# A nanobody against CbiX, mutation by mutation

The target was the cobalamin (vitamin B12) biosynthesis protein CbiX from Pseudomonadota.

Target sequence: MSSTQKKAVVLFGHGARDPQWAEPMKRLQSILIGQLPNVQVELAFLELMAPSLPDTVDCMAQGGVTHIQVVPIFFGRGGHLKNDFPVIMAELKARHPGLNIEATSAVGQWDAVWQAIANEIVQQV

Starting nanobody, numbered sequentially along the chain: QLQLVETGGGLVKPGGSLRLSCVVSGFSVRIYAMAWVRQAPGKELEWVSSIHALTGTIYYEDSVKGRFTISTDNAKNTLYLQMSSLKPEDTAVYYCARAFAPGQDSTYTHWGQGTQVTVSS

In silico complex, binder last:
Amino acid sequence: MSSTQKKAVVLFGHGARDPQWAEPMKRLQSILIGQLPNVQVELAFLELMAPSLPDTVDCMAQGGVTHIQVVPIFFGRGGHLKNDFPVIMAELKARHPGLNIEATSAVGQWDAVWQAIANEIVQQV
Amino acid sequence: QLQLVETGGGLVKPGGSLRLSCVVSGFSVRIYAMAWVRQAPGKELEWVSSIHALTGTIYYEDSVKGRFTISTDNAKNTLYLQMSSLKPEDTAVYYCARAFAPGQDSTYTHWGQGTQVTVSS
């Protein structure tokens, strides 16, 4: 008997007190919902906005999600992404041993992202 | 399964000190926003202080700033509130809580039972 996989993507950002900080991530979420049928797409934040990444993962696990791909929406590899994110991931894996939790590299490490930005800049010069 | 247990309350004279402890089981205090919230007799709940231990973010309500210190011992999975220069207006039941975010406008998901602090001569 094969197990049923229920998949989710978590778009993970730093967050800020100003709720407008999340608007670009909401735009990305909307695009992904349209392109990824049968995949739950959620936003989560490090500390200053709800929901946090730990709260989001806890909720998804209660809802029967079995596979989570965390995508860090960070351009740089600053201290929080370098030092804090691995700790959060390790703690969540330990808390949810039956859950498959993985992370991509941050979007700032994707060549395709930088090529798209460069293309727009070329058009503005 | 999730449990927050406050201890350390008691009767103290004005100007005195107390340390409140909140022992947490079922989740790690290091990766969630944690708070102290108090309720004085006949008053609404009042946020006192918040900490996100992993990121190092700490906030205090204005009237306790400089007198109270929030901290965690992550190895013991315990949240603390060191209170000094206590005033009669600090008399309240003090609750340990897990919050969605640090700060005074947060929503709290889990609460302890509270510990009574009484400041009187």

All structures and binding outcomes described here were computed, and none was measured.

Design 1. Leu54Asn, in the nanobody's CDR2 loop, was predicted to impair binding relative to the starting design. Neither molecule could be placed reliably on the target, so no contacts explained the difference. Asparagine is close to leucine in size but polar, which suggested that this position favored a hydrophobic side chain. The starting design remained the running best.

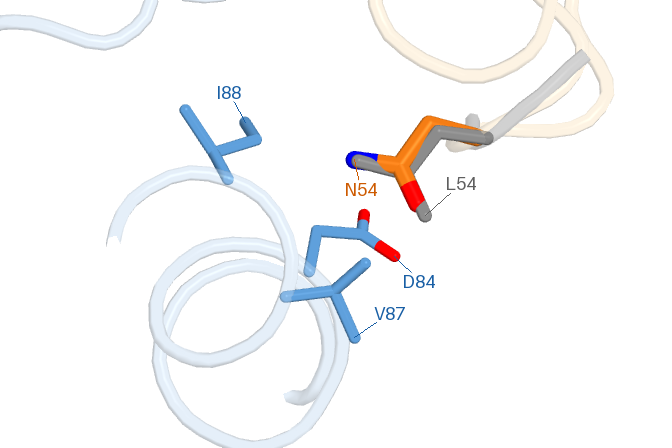
Leu54Asn, with the old side chain in gray, the new one in orange, and target residues Asp84, Val87 and Ile88 in blue. Only one of the repeated predictions is pictured each time, with dashes for its possible hydrogen bonds; the description keeps to bonds found in a majority of the models.

Design 2. With His52Phe, also in CDR2, predicted binding was essentially unchanged. The binding mode was uncertain with either residue, and trading a polar ring for a hydrophobic one brought no evident advantage. His52 was retained.

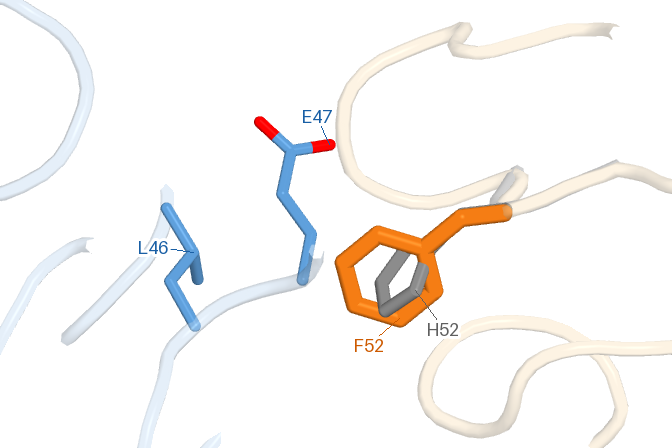
His52Phe with target residues Leu46 and Glu47.

Design 3. Tyr32Lys, in CDR1, reduced predicted binding and was dropped. Again there was no dependable model of the complex before or after. The cost could have come from losing the aromatic ring and its hydroxyl, from adding a positive charge, or from both.

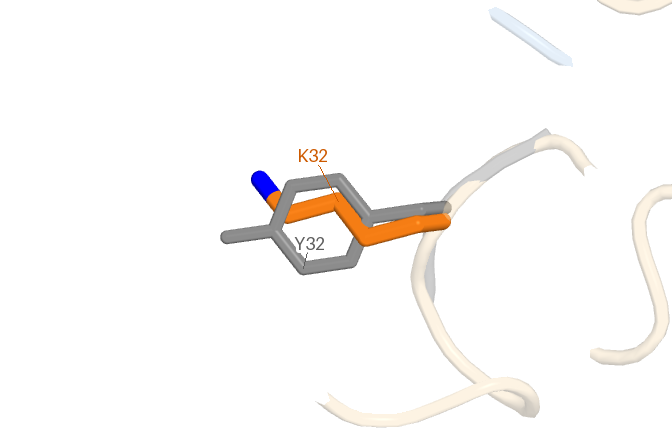
Tyr32Lys, with the old binder laid onto the new pose and no target residue near enough to draw.

Design 4. Arg30Leu, in CDR1, left predicted binding about the same. Replacing a long, charged side chain with a hydrophobic one did not settle where the nanobody sat, and the starting design was still the running best.

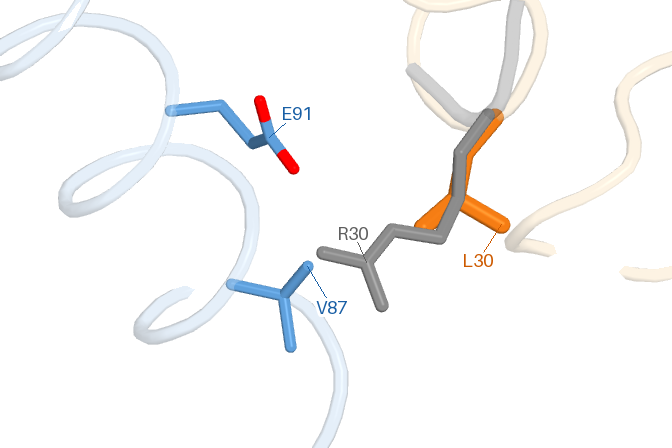
Arg30Leu with target residues Val87 and Glu91.

Design 5. Ala101Thr, in CDR3, was predicted to improve binding. The previously uncertain complex now took on a well-defined arrangement, with Thr101 resting against Met49 and Ala50 in a target loop. Threonine adds a methyl and a hydroxyl to alanine, and that modest extra bulk probably fitted the loop's surface more closely. This design became the running best.

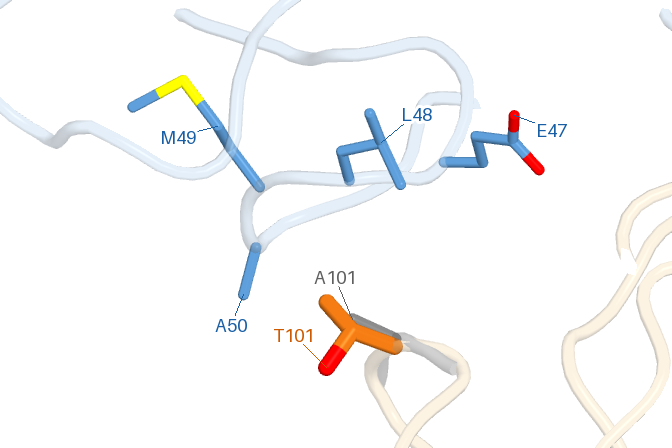
Ala101Thr with target residues Glu47, Leu48, Met49 and Ala50.

Design 6. Arg98Lys, at the base of CDR3, improved predicted binding. Arg98 had formed salt bridges with Asp55 and Asp58 on a target helix, but it also lay near the target's positively charged Arg95. Lys98 kept only the Asp55 bridge and no longer made that close approach. Relief of repulsion may have outweighed the lost bridge, a reason to judge a charged residue by all its neighbors. Lys98 was carried forward with Thr101.

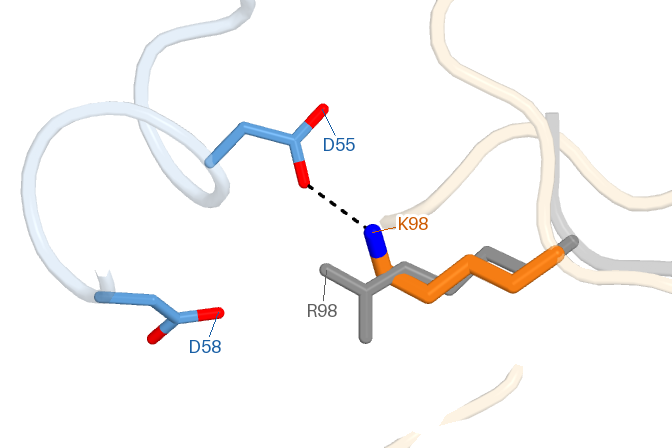
Arg98Lys with target residues Asp55 and Asp58.

Design 7. After Lys98Asn, predicted binding was greatly reduced. Lysine had paired with the target's Asp55, whereas the asparagine variant had no reliable placement at all. Asparagine is shorter and neutral and cannot form a salt bridge, so the position appeared to need a positive charge with enough reach. Lys98 stayed.

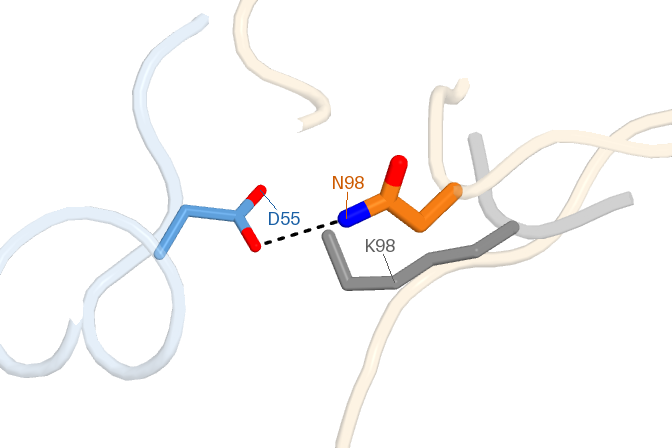
Lys98Asn with target residue Asp55.

Design 8. Thr55Arg, in CDR2, was predicted to impair binding severely. The nanobody's Thr55 had nestled against target residues Leu46, Glu47 and His80 and formed a hydrogen bond to Glu47. With arginine, the binding mode became uncertain. A positive charge might seem well suited to a neighboring glutamate, but the long side chain probably could not reproduce threonine's compact fit. The mutation was discarded.

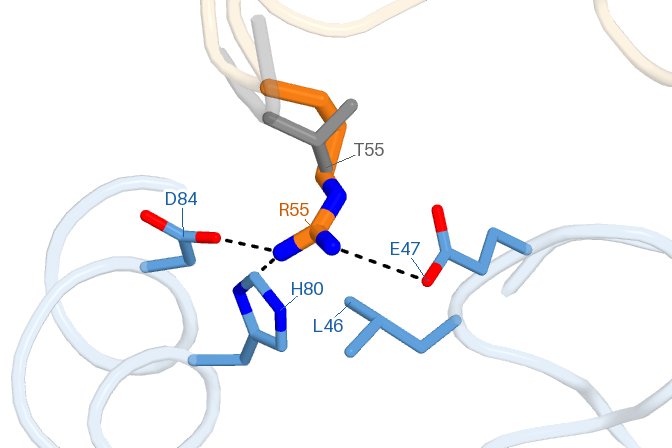
Thr55Arg with target residues Leu46, Glu47, His80 and Asp84.

Design 9. Ile58Thr, in CDR2, reduced predicted binding. Neither residue made a consistent contact with the target. Elsewhere, the nanobody gained hydrogen bonds from His52 to the backbone of target Leu46 and from Tyr59 to target Glu47, and its Phe100 came to lie against target Asp55. These gains did not explain the outcome. Isoleucine may have supported the shape of CDR2 from within the nanobody, and it was retained.

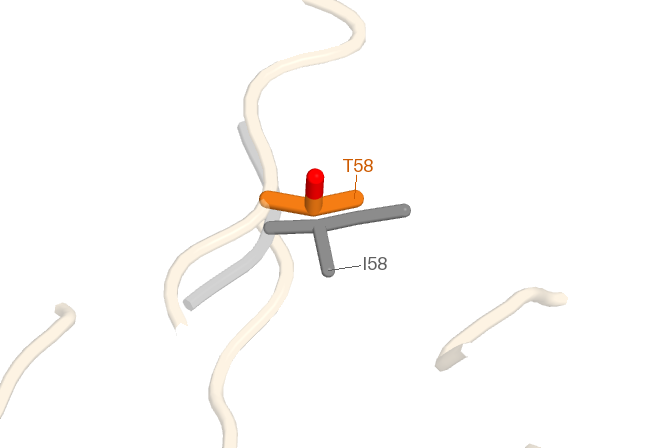
Ile58Thr, with no target residue near enough to draw.

Design 10. With Gly103Leu, in CDR3, predicted binding was improved. Glycine had made no lasting contact, while leucine reached the target loop residues Arg17 and Leu48. The nanobody's Phe100 also gained contact with target Asp55. Leucine can pack against both another leucine and the hydrocarbon portion of an arginine, so burial of additional nonpolar surface was a likely explanation. Leu103 joined Lys98 and Thr101 in the running best.

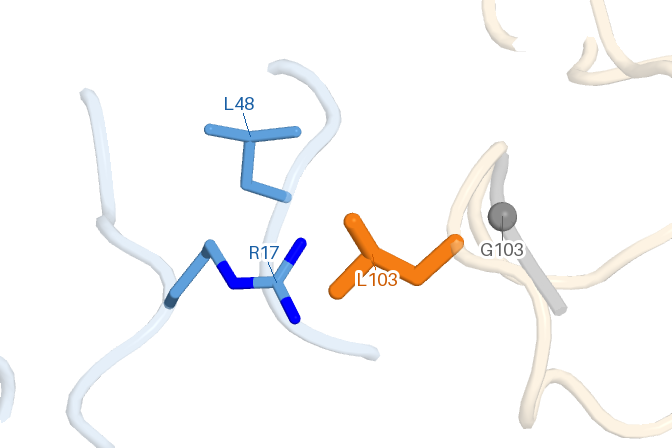
Gly103Leu with target residues Arg17 and Leu48.

Design 11. Phe100Ala, in CDR3, sharply reduced predicted binding. The phenylalanine had leaned on the target's Asp55, and once it was cut back to a methyl group, the complex could no longer be modelled with confidence. Bulk here probably filled space at the interface or braced CDR3. The running best kept Phe100.

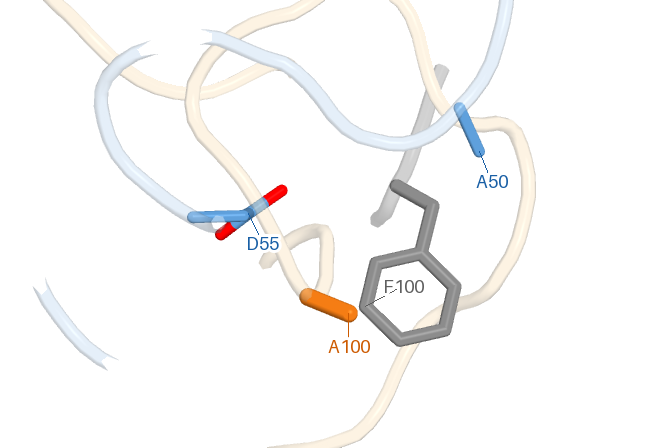
Phe100Ala, with the variant laid onto the earlier design's pose beside target residues Ala50 and Asp55.

Design 12. Thr55Arg, now made in the running best that carried Leu103, was again predicted to impair binding, though less severely. This time the complex was well defined. Arg55 lay against target Glu47, formed salt bridges with Glu47 and Asp84, and made a hydrogen bond to His80, but it lacked threonine's packing against Leu46 and His80. The snug fit of the smaller residue seemed to be worth more than the new charge pairs, which must repay the cost of shedding water. Thr55 stayed.

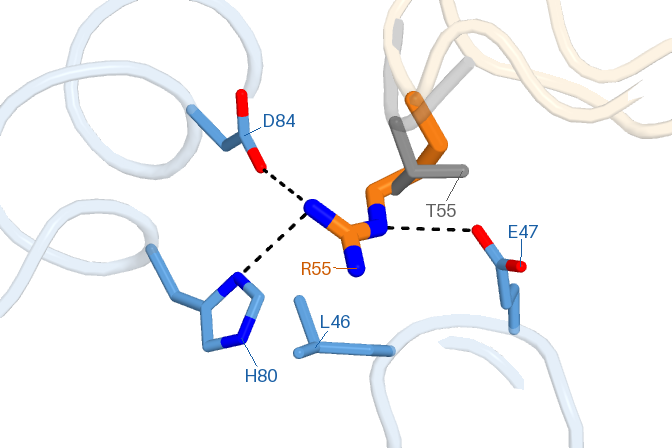
Thr55Arg in the Leu103 background, with target residues Leu46, Glu47, His80 and Asp84.

Design 13. Phe100Met was predicted to improve binding. Where phenylalanine had touched the target's charged Asp55, methionine settled against Ala50, a more natural partner for a nonpolar side chain. Together with the alanine variant, this suggested that the position needed hydrophobic bulk and that a flexible chain supplied it better than a rigid ring. Met100 was carried into the running best.

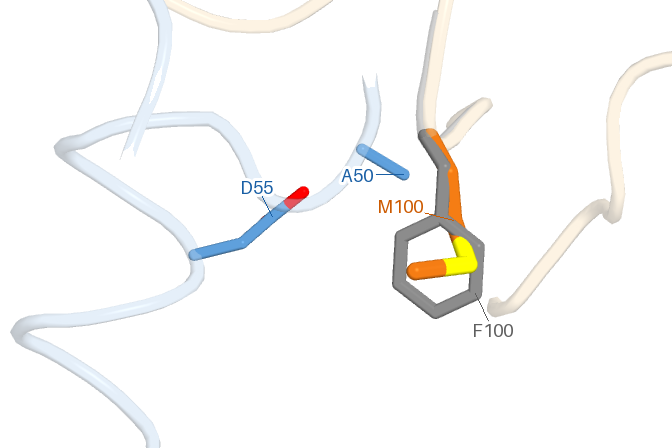
Phe100Met with target residues Ala50 and Asp55.

Design 14. Ile31Leu, in CDR1, reduced predicted binding. Isoleucine had fitted among Pro54, Ile88, Glu91 and Leu92 on the target's helices. Leucine held on to Ile88 and Glu91 only, and the hydrogen bond from the nanobody's Tyr32 to target Arg95 disappeared. Because the two side chains are isomers, the difference probably lay in where they branch. Ile31 was kept.

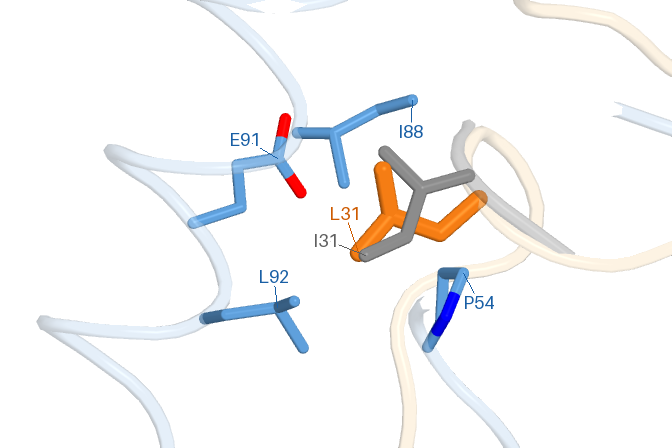
Ile31Leu with target residues Pro54, Ile88, Glu91 and Leu92.

Design 15. Leu54Tyr brought a large reduction in predicted binding and was set aside. Leucine had covered Asp84, Val87 and Ile88 on a target helix. Tyrosine still touched Asp84 and Ile88, and it added both packing and a backbone hydrogen bond at target Leu46. However, it lost Val87, and the nanobody's Pro102 parted from target Leu48. The larger ring may have shifted the nanobody enough to disturb the fit of CDR3.

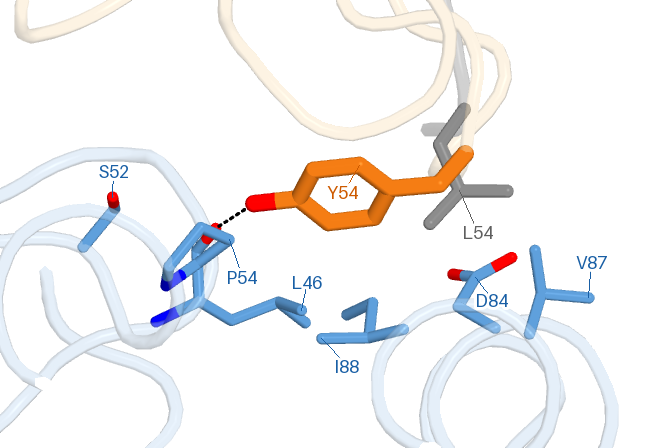
Leu54Tyr with target residues Leu46, Ser52, Pro54, Asp84, Val87 and Ile88.

Design 16. With Phe27Gln, in CDR1, predicted binding was reduced. Phenylalanine had only grazed the target's Arg95. Glutamine made fuller contact with it, but the nanobody's Tyr32 lost its hydrogen bond to that same arginine. Phe27 may have mattered mainly by holding CDR1 in shape, and it stayed in the running best.

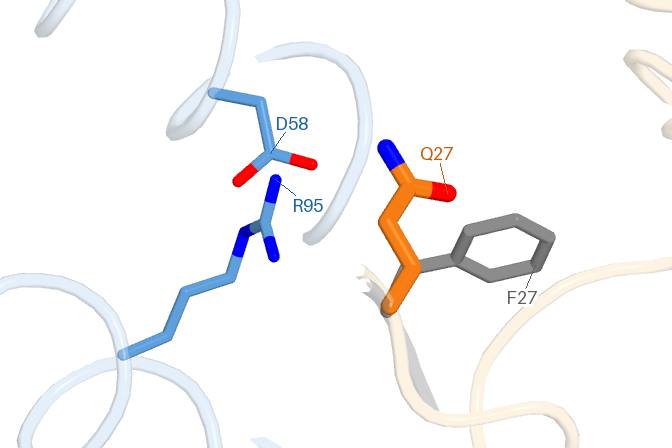
Phe27Gln with target residues Asp58 and Arg95.

Design 17. Leu54Arg was predicted to impair binding greatly and was not kept. Leucine's contacts with target Asp84, Val87 and Ile88 gave way to a complex with no dependable arrangement. Although Asp84 offered an opposite charge, arginine was probably too long and too polar for the valine and isoleucine beside it. Asparagine, tyrosine and arginine had all fared worse than leucine, pointing to a need for both moderate size and hydrophobicity.

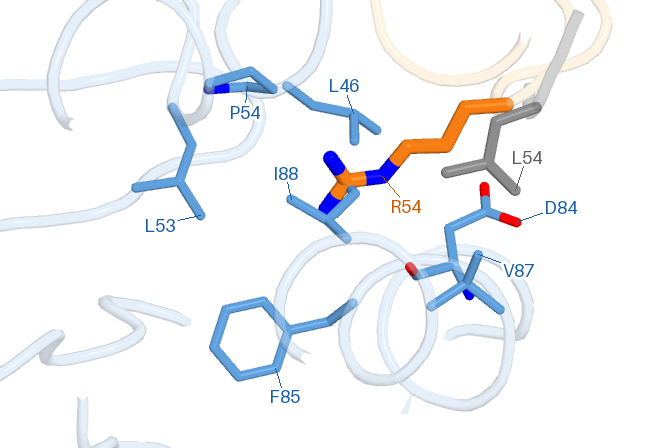
Leu54Arg, with the variant laid onto the earlier design's pose among target residues including Leu46, Asp84, Val87 and Ile88.

The best design overall was design 13, which combined Arg98Lys, Phe100Met, Ala101Thr and Gly103Leu, all in CDR3. Its predicted binding was greatly improved over the start, and its interface was modelled with confidence.

Final sequence: QLQLVETGGGLVKPGGSLRLSCVVSGFSVRIYAMAWVRQAPGKELEWVSSIHALTGTIYYEDSVKGRFTISTDNAKNTLYLQMSSLKPEDTAVYYCAKAMTPLQDSTYTHWGQGTQVTVSS

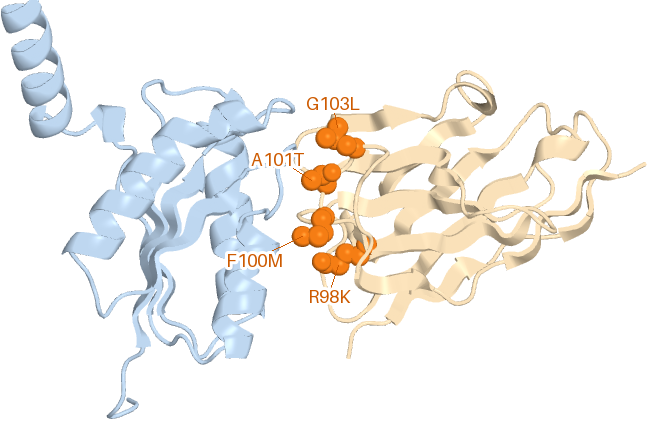
The whole final complex, with the target in pale blue, the nanobody in pale orange, and the side chains that differ from the start as orange spheres.

The predictions favored a binder that covered the target loop from Leu46 to Ala50 with closely fitting, largely nonpolar side chains. In CDR3, that meant a sizeable, flexible Met100 on Ala50, a small, branched Thr101 on Leu48, Met49 and Ala50, Pro102 on Glu47 and Leu48, and a hydrophobic Leu103 spanning Leu48 and Arg17. From CDR2, His52 rested on target Glu47, while the compact, polar Thr55 and Thr57 formed hydrogen bonds to it.

On the target's helices, the predictions favored aliphatic side chains of a particular shape: the nanobody's Leu54 against Val87 and Ile88, and its Ile31 among Pro54, Ile88 and Leu92. Polar contacts accompanied them, with Lys98 pairing with target Asp55 and Tyr32 bonding to target Asp58 and Arg95. The nanobody's Ser28 and Arg30 engaged target Glu91, although replacing Arg30 had made little difference in the starting design.

The predictions disfavored removing the nanobody's positive charge at position 98 or its bulk at 100, placing a polar or oversized residue at 54, and putting arginine at 55. They also went against leucine at 31, lysine at 32, and the polar replacements tried for Phe27 and Ile58, residues that had little or no contact with the target. Added hydrogen bonds and salt bridges did not by themselves improve predicted binding, which appeared to depend more on side chains whose size and shape suited their place.